Binder variants against Proteasome assembly chaperone 3

The target is Proteasome assembly chaperone 3 from Caenorhabditis.

Target sequence: MIKRVEFDGKVFNKGFSGYILYSTNSAWIWIGEKSITSIGLANFPLFSMLSDGGNTQREFIKSVALRLTKKSRFAQIFFTTDIECEDAIFWKELNELMTTKLTELAVE

Starting minibinder: MSKDEEEKEDLRKNLVELLLQLDGLPLEEVRKRVKEAIKLFEEFVKIMVKDPGEEDRKKLRRAAKNYKKASEEAFKEYEKERKERGQ

Predicted starting complex, target first:
Amino acid sequence: MIKRVEFDGKVFNKGFSGYILYSTNSAWIWIGEKSITSIGLANFPLFSMLSDGGNTQREFIKSVALRLTKKSRFAQIFFTTDIECEDAIFWKELNELMTTKLTELAVE
Amino acid sequence: MSKDEEEKEDLRKNLVELLLQLDGLPLEEVRKRVKEAIKLFEEFVKIMVKDPGEEDRKKLRRAAKNYKKASEEAFKEYEKERKERGQ
């Protein structure tokens, strides 16, 4: 059974929307403003980009998605985004926010 | 080989390696997970079509088609090899 979660988030002054579709073993995650520029696929320890929107998006997606497939019931994660920011602290905060959010879903 | 074809082959190879990680499961359970992941991708495409521009829809549909094809090919290879191993 596919479940759906919608939410909004913010890091500093930059807001974004989120959609999560998930089942028992897999999840699709999108966070962004309007589009999709990166699509990553994680199955710990494997990671692939299905669409590559740049190095910072790739490193962020890889970090969050691999961690989730290592630590949660989700064996396979598709993680997607169009978020761009040049501030490394922004990406660190977004990583922590998303890890927390997704861990809460994975406990069930 | 074109860049597109190289990317599709890399995806297929990674999906075969994923399936090998699932050798501990019954083959039918592995098949179910492959179908579920394809279905989940297709449902995501439906949701995102609502707001994306035309170019974003083409990109997302193409990605879904490529993922489905690679997953089906990877599973066929995996199933054949698993049966040849006697399981």

All structures and effects described here come from computation, not from experiment.

1. Q: What do L11M and L18K do in the binder's first helix? A: Predicted binding is unchanged, so the starting design remains the incumbent. Met11 rests against target Leu50 and Lys18 against target Asn43, as the leucines do. Both new side chains have long carbon stretches that may stand in for leucine.

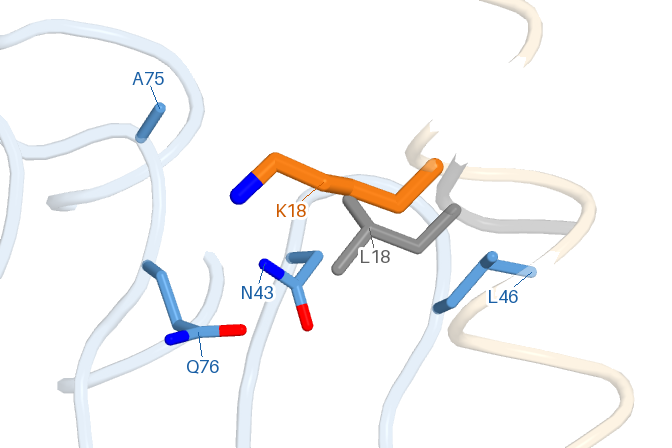
L18K is shown with the old side chain in gray, the new one in orange, and target Asn43, Leu46, Ala75 and Gln76 in blue. These views use one predicted model apiece and draw its polar contacts as dashes; only those that persist from model to model count as bonds in the text.

2. Q: How does a variant with E7Y, A37S and N66I, one swap per helix, fare? A: Predicted affinity rises sharply, and it becomes the incumbent. Where Glu7 has no lasting contact, Tyr7 lies along target Met49, Leu50, Ser51 and Asp52 and hydrogen-bonds to the Asp52 backbone. Ser37 has no regular partner, and Ile66 only grazes target Leu50. The binder shifts, and its Asn14 gains a bond to the backbone of target Phe47. Tyrosine looks the likeliest contributor, though this variant cannot separate the swaps.

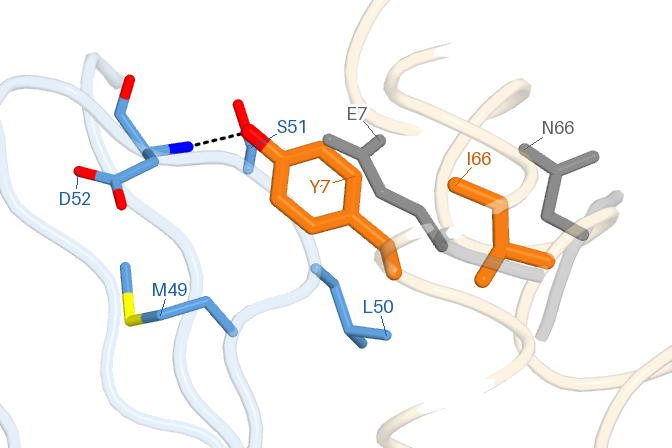
E7Y and N66I are shown with target Met49, Leu50, Ser51 and Asp52.

3. Q: What follows from Y7F and L18I in helix 1, with S37D in helix 2? A: Predicted binding is reduced, and the incumbent stays. Phe7 keeps target Met49 and Leu50 but, lacking a hydroxyl, loses the bond to Asp52. Ile18 retains leucine's partners, while Asp37 adds hydrogen bonds to target Ser26 and Gln76. The cost could lie in the missing hydroxyl or in bringing a charge into the interface.

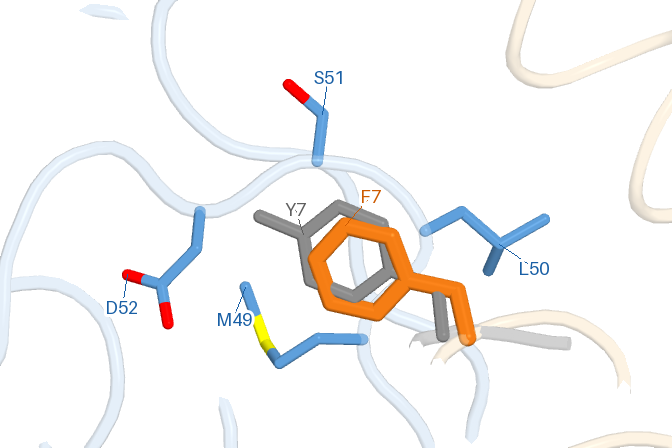
Y7F appears beside target Met49, Leu50, Ser51 and Asp52.

4. Q: What about Y7S alone? A: Predicted affinity falls, and the swap is dropped. Ser7 just brushes target Met49, the bond to target Asp52 disappears, and the binder settles differently. Serine has a hydroxyl too, but seems too short to deliver it to the same place.

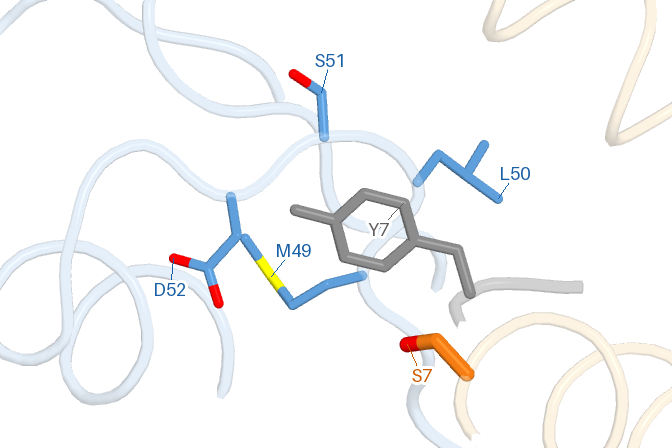
Y7S is drawn with the target stretch from Met49 to Asp52.

5. Q: What happens with F44D and I47V in helix 2? A: The pair is predicted to diminish binding greatly and is not kept. Phe44 sits among target Ile2, Leu21, Ser26, Trp28 and Phe78, whereas Asp44 meets only Tyr19 and Trp28, hydrogen-bonding to each. The shorter Val47 keeps target Leu21 but loses Ile2. The new bonds probably cannot repay the lost nonpolar contact and the cost of stripping water from a carboxylate.

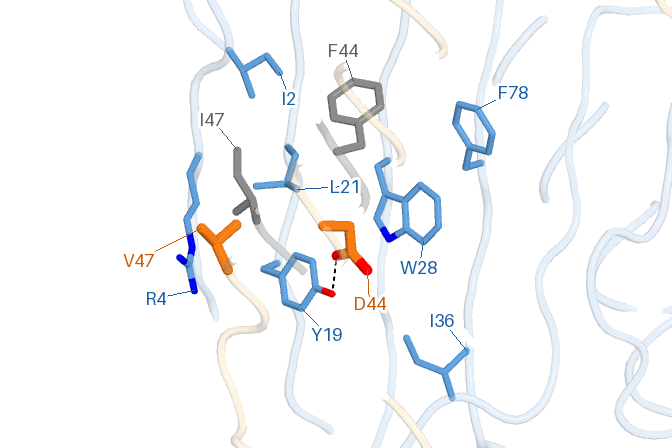
F44D and I47V are shown among target Ile2, Tyr19, Leu21, Trp28 and Phe78.

6. Q: How do Y7E and N14E in helix 1 compare with the incumbent? A: Predicted binding is reduced, so neither carries forward. Glu7 holds none of tyrosine's contacts. Glu14 still bonds to target Ser48, but gives up asparagine's contact with target Leu46 and its bond to the Phe47 backbone, and the binder moves. Either loss could matter.

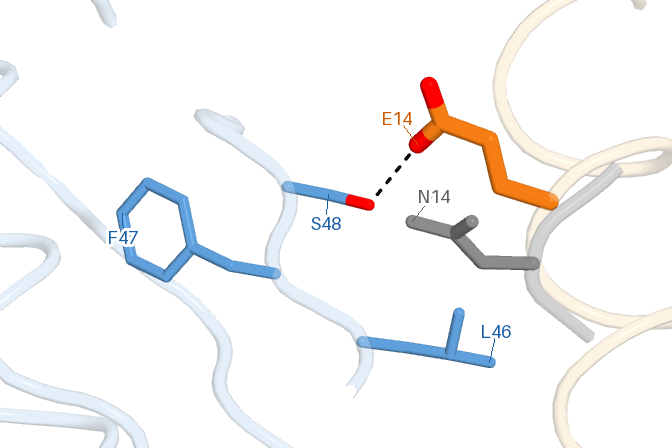
N14E appears with target Leu46, Phe47 and Ser48.

7. Q: What is the effect of Y7F and E17I in helix 1 plus K59Y in helix 3? A: Predicted affinity falls, leaving the incumbent in place. Of tyrosine's target partners, Phe7 retains only Leu50. Ile17 reaches target Asn43 as well as Leu46, while Tyr59 trades lysine's hold on target Ile36 and Ser51 for Ile39. The binder also repositions, so the cause is uncertain, although both Phe7 variants lack the bond to target Asp52.

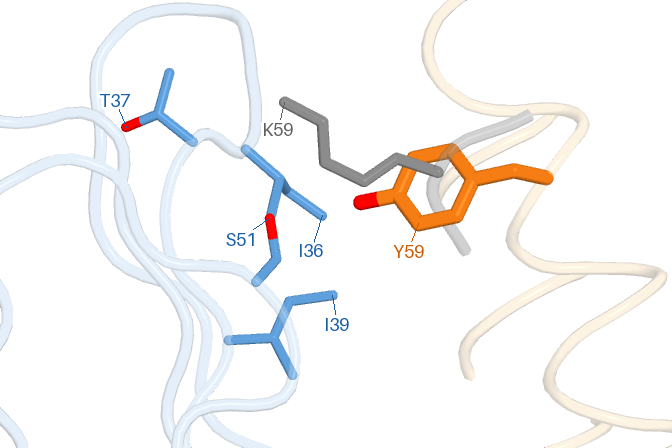
K59Y is drawn with target Ile36, Thr37, Ile39 and Ser51.

8. Q: What does E43T do in helix 2? A: It is predicted to diminish binding, and Glu43 stays. Threonine sits against target Ile2, which glutamate only skims, while binder Lys59 loses its packing against target Ile36. These small changes do not clearly explain the result.

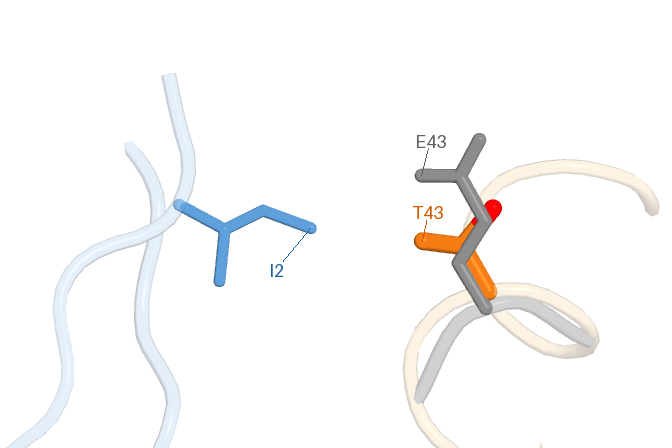
E43T is shown next to target Ile2.

9. Q: And E17A, in helix 1? A: Predicted binding is reduced, so the incumbent stands. Glu17 leans on target Leu46, which alanine hardly reaches. Along the helix, binder Tyr7 slips off target Leu50 and Ser51 and bonds to the side chain of Asp52 instead of its backbone. That rearrangement may matter more than side-chain length at position 17.

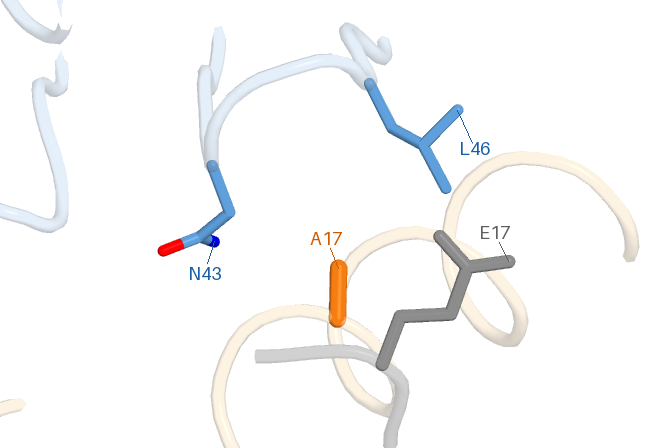
E17A is shown with target Asn43 and Leu46, the old binder superimposed on the new pose.

10. Q: Where does Y7K in helix 1 leave the design? A: Predicted affinity falls steeply, and Tyr7 is retained. Lys7 makes only glancing contact with target Ser51 and Asp52, forming no salt bridge despite its charge. Binder Asn14 also loses target Leu46 and the Phe47 backbone. A flexible lysine apparently fails to secure this end of the helix.

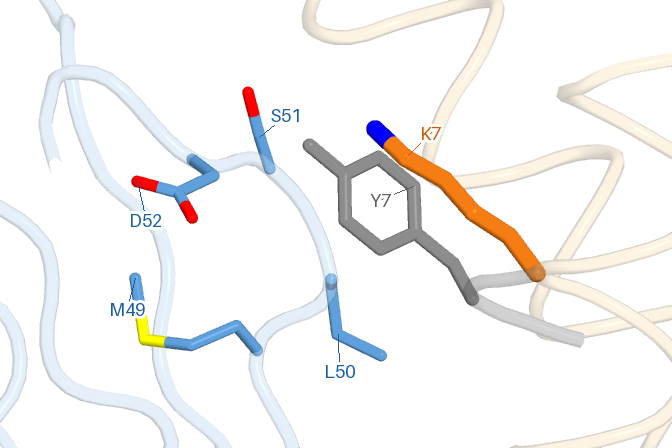
Y7K appears alongside target Met49, Leu50, Ser51 and Asp52.

11. Q: What comes of P52F, in the binder's loop between helices 2 and 3? A: Predicted binding is improved, making this variant the incumbent. Proline has no persistent contact, but Phe52 nestles against target Trp30, Lys34, Ser35 and Ile36. Binder Lys59 no longer presses on Ile36, yet the surface newly covered by the large nonpolar ring probably outweighs that.

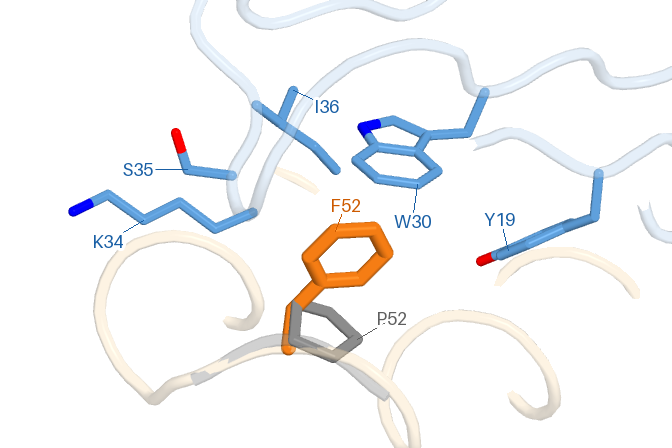
P52F is drawn with target Tyr19, Trp30, Lys34, Ser35 and Ile36.

12. Q: How do E17K in helix 1 and S37N and F44M in helix 2 perform together? A: Predicted affinity holds level, and the incumbent remains. Lys17 lies closer to target Leu46 than glutamate does, and Asn37, like serine, finds no stable partner. Met44 keeps target Ile2, Leu21, Tyr22 and Trp28 while letting go of Ser26 and Phe78. Methionine plausibly supplies enough nonpolar bulk to replace the ring.

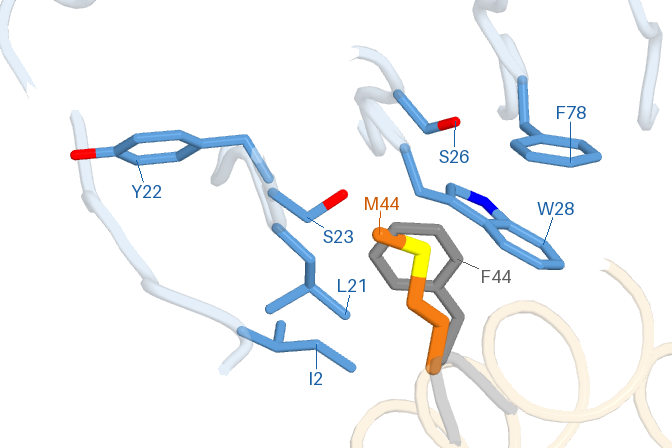
F44M is shown among target Ile2, Leu21, Tyr22, Ser26, Trp28 and Phe78.

13. Q: What about Y7N and N14G in helix 1, with A63S in helix 3? A: Predicted binding is essentially unchanged, and the swaps are not adopted. Asn7 gives up the ring's packing but hydrogen-bonds to target Asp52 and, through its own backbone, to target Ser48. Gly14 loses asparagine's bonds, and Ser63 touches target Leu50 more lightly than alanine. The new bonds at position 7 may compensate, but the contacts do not fully explain why so much loss is tolerated.

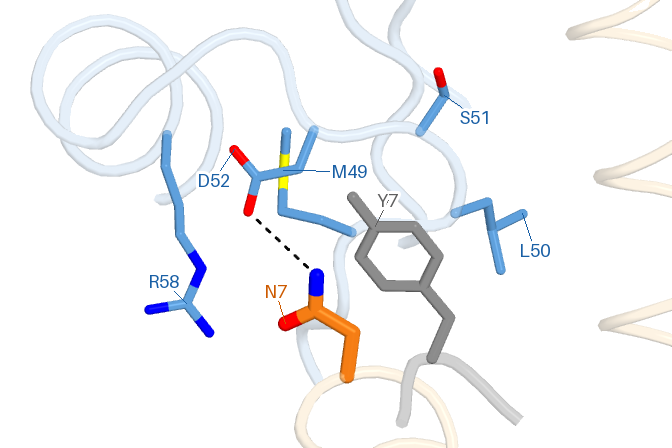
Y7N appears with target Met49, Leu50, Ser51, Asp52 and Arg58.

14. Q: What results from F44R in helix 2 and A63L in helix 3? A: Predicted affinity falls, and both are set aside. Arg44 hydrogen-bonds to target Ser26 but abandons Leu21, Tyr22 and Phe78. Leu63 keeps target Leu50 and adds Ile39. As with Asp44, a charge seems ill suited to this largely nonpolar patch, though neither charged residue is tested alone.

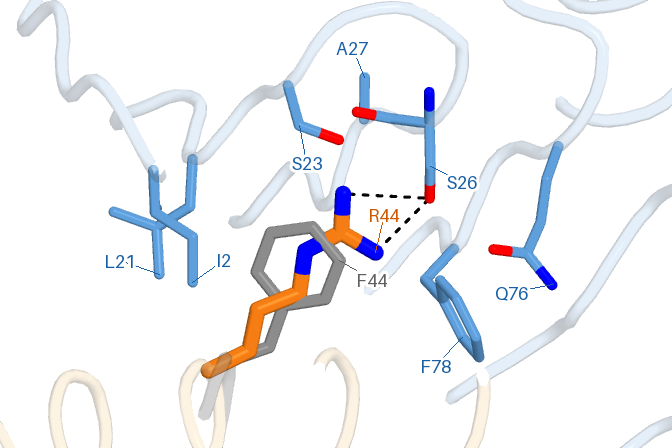
F44R is drawn with target Ile2, Leu21, Ser26 and Phe78.

15. Q: How does the design respond to E17M in helix 1 and F41V in helix 2? A: The pair is predicted to boost binding and joins the incumbent. Met17 settles onto target Leu46, which glutamate by now only brushes. Val41 keeps target Phe78 but loses phenylalanine's contacts with Trp28 and Leu50. Elsewhere, binder Leu11 gains target Leu41, and binder Lys59 again rests on target Ile36. A nonpolar partner for Leu46 may help, or the smaller valine may let the helices seat better.

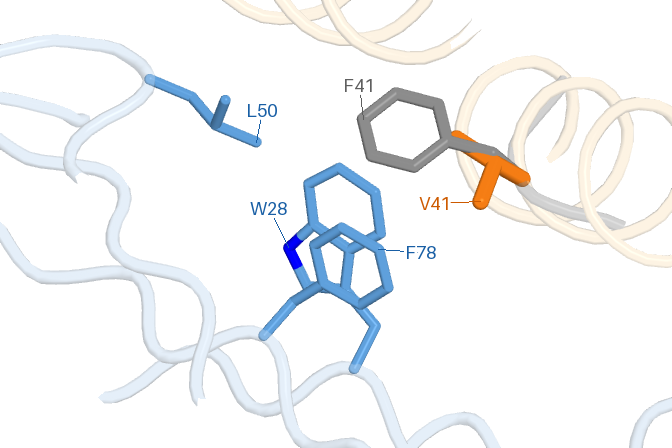
F41V is shown with target Trp28, Leu50 and Phe78.

16. Q: What do M17K and L20K in helix 1 and R85K in helix 3 bring? A: Predicted binding stays about the same, and the incumbent is kept. Lys17 meets target Leu46 as methionine does, presumably through its carbon chain. Binder positions 20 and 85 have no sustained contact before or after, which fits the outcome.

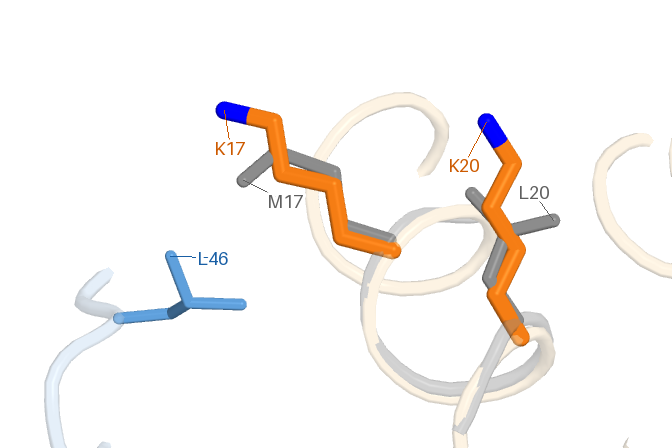
M17K and L20K appear with target Leu46.

17. Q: How do L40V in helix 2 and D56I in helix 3 fare? A: Predicted affinity scarcely moves, so neither is taken up. Val40 loosens leucine's contact with target Ile2. Ile56 stays against target Ile36 but loses aspartate's bond to that backbone and its contact with Ser35. Gains elsewhere, including binder Glu43 against target Ile2, may offset the losses.

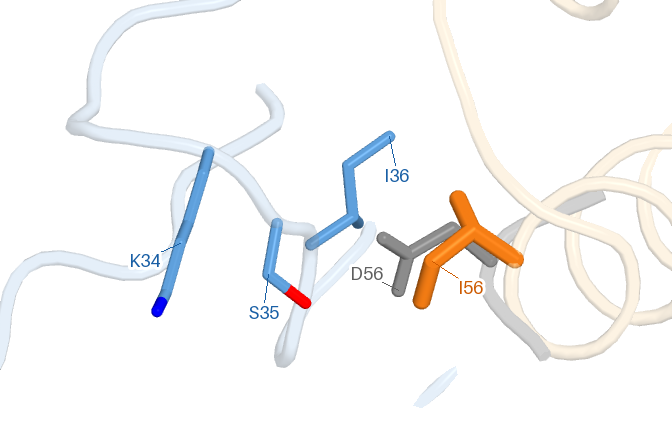
D56I is drawn beside target Lys34, Ser35 and Ile36.

18. Q: What happens with M17P in helix 1 and D51W at the end of helix 2? A: Predicted binding is unchanged, and the incumbent holds. Pro17 has only a faint contact with target Leu46. Trp51 forfeits aspartate's salt bridge to target Arg4 and hydrogen bond to Tyr19, and lies against target Glu6 and Tyr19. Its broad ring may make up the difference, and proline's usual strain on a helix is not evident in the outcome.

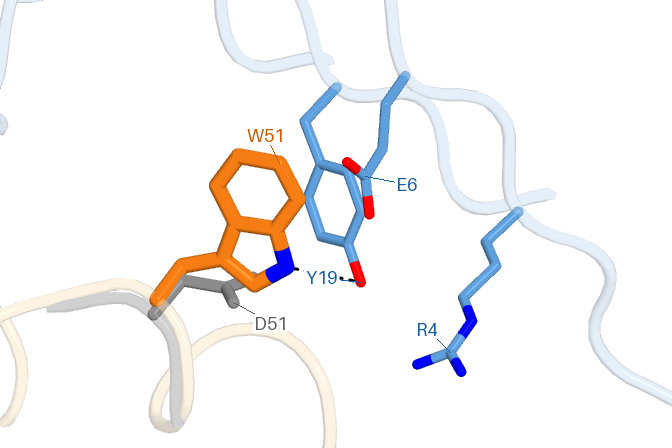
D51W is shown with target Arg4, Glu6 and Tyr19.

The best design overall is variant 15, which carries E7Y, E17M, A37S, F41V, P52F and N66I. Its predicted binding is greatly improved over the start, and its interface is modelled with confidence.

Final sequence: MSKDEEYKEDLRKNLVMLLLQLDGLPLEEVRKRVKESIKLVEEFVKIMVKDFGEEDRKKLRRAAKIYKKASEEAFKEYEKERKERGQ

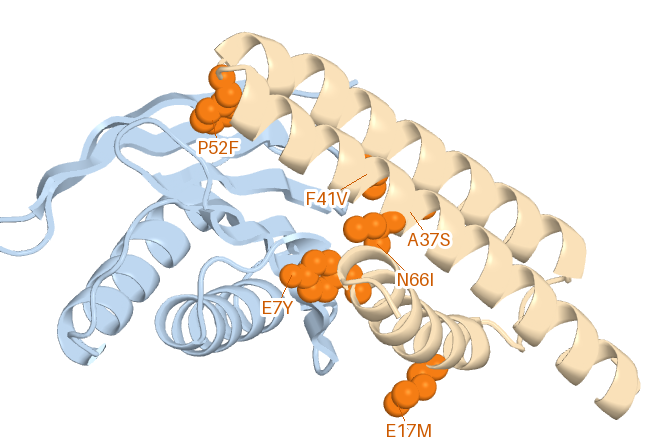
The whole final complex is shown with the target in pale blue, the binder in pale orange and the side chains that differ from the start as orange spheres.

Against this target, the predictions favor a first helix that follows the target strand from Leu46 to Ser51 and reaches Asp52. Tyrosine at binder position 7 offers both a ring for packing and a hydrogen bond at its tip. Serine or lysine there lowers predicted affinity, as do the combinations containing phenylalanine or glutamate, while asparagine, which still bonds to target Asp52, is tolerated in one combination. Binder Leu11, Asn14 and Leu18 extend this contact, although the Asn14 bonds are not always required. At position 17, methionine or lysine can cover target Leu46.

In helix 2, the predictions favor nonpolar bulk at position 44, phenylalanine or perhaps methionine, facing target Ile2, Leu21 and Trp28 with support from binder Val45, Ile47 and Met48. Valine suffices at position 41 alongside Met17. In the following loop, they favor phenylalanine at position 52, against target Trp30 and Lys34 to Ile36. Helix 3 completes the modelled interface, with binder Asp56, Lys59 and Leu60 around target Ile36 and binder Tyr67 bonded to target Gln76.

The predictions argue against losing position 7's reach to target Asp52, against the single swaps E43T and E17A, and probably against a charge at position 44. New hydrogen bonds are no guarantee of higher predicted affinity, particularly where they replace nonpolar packing.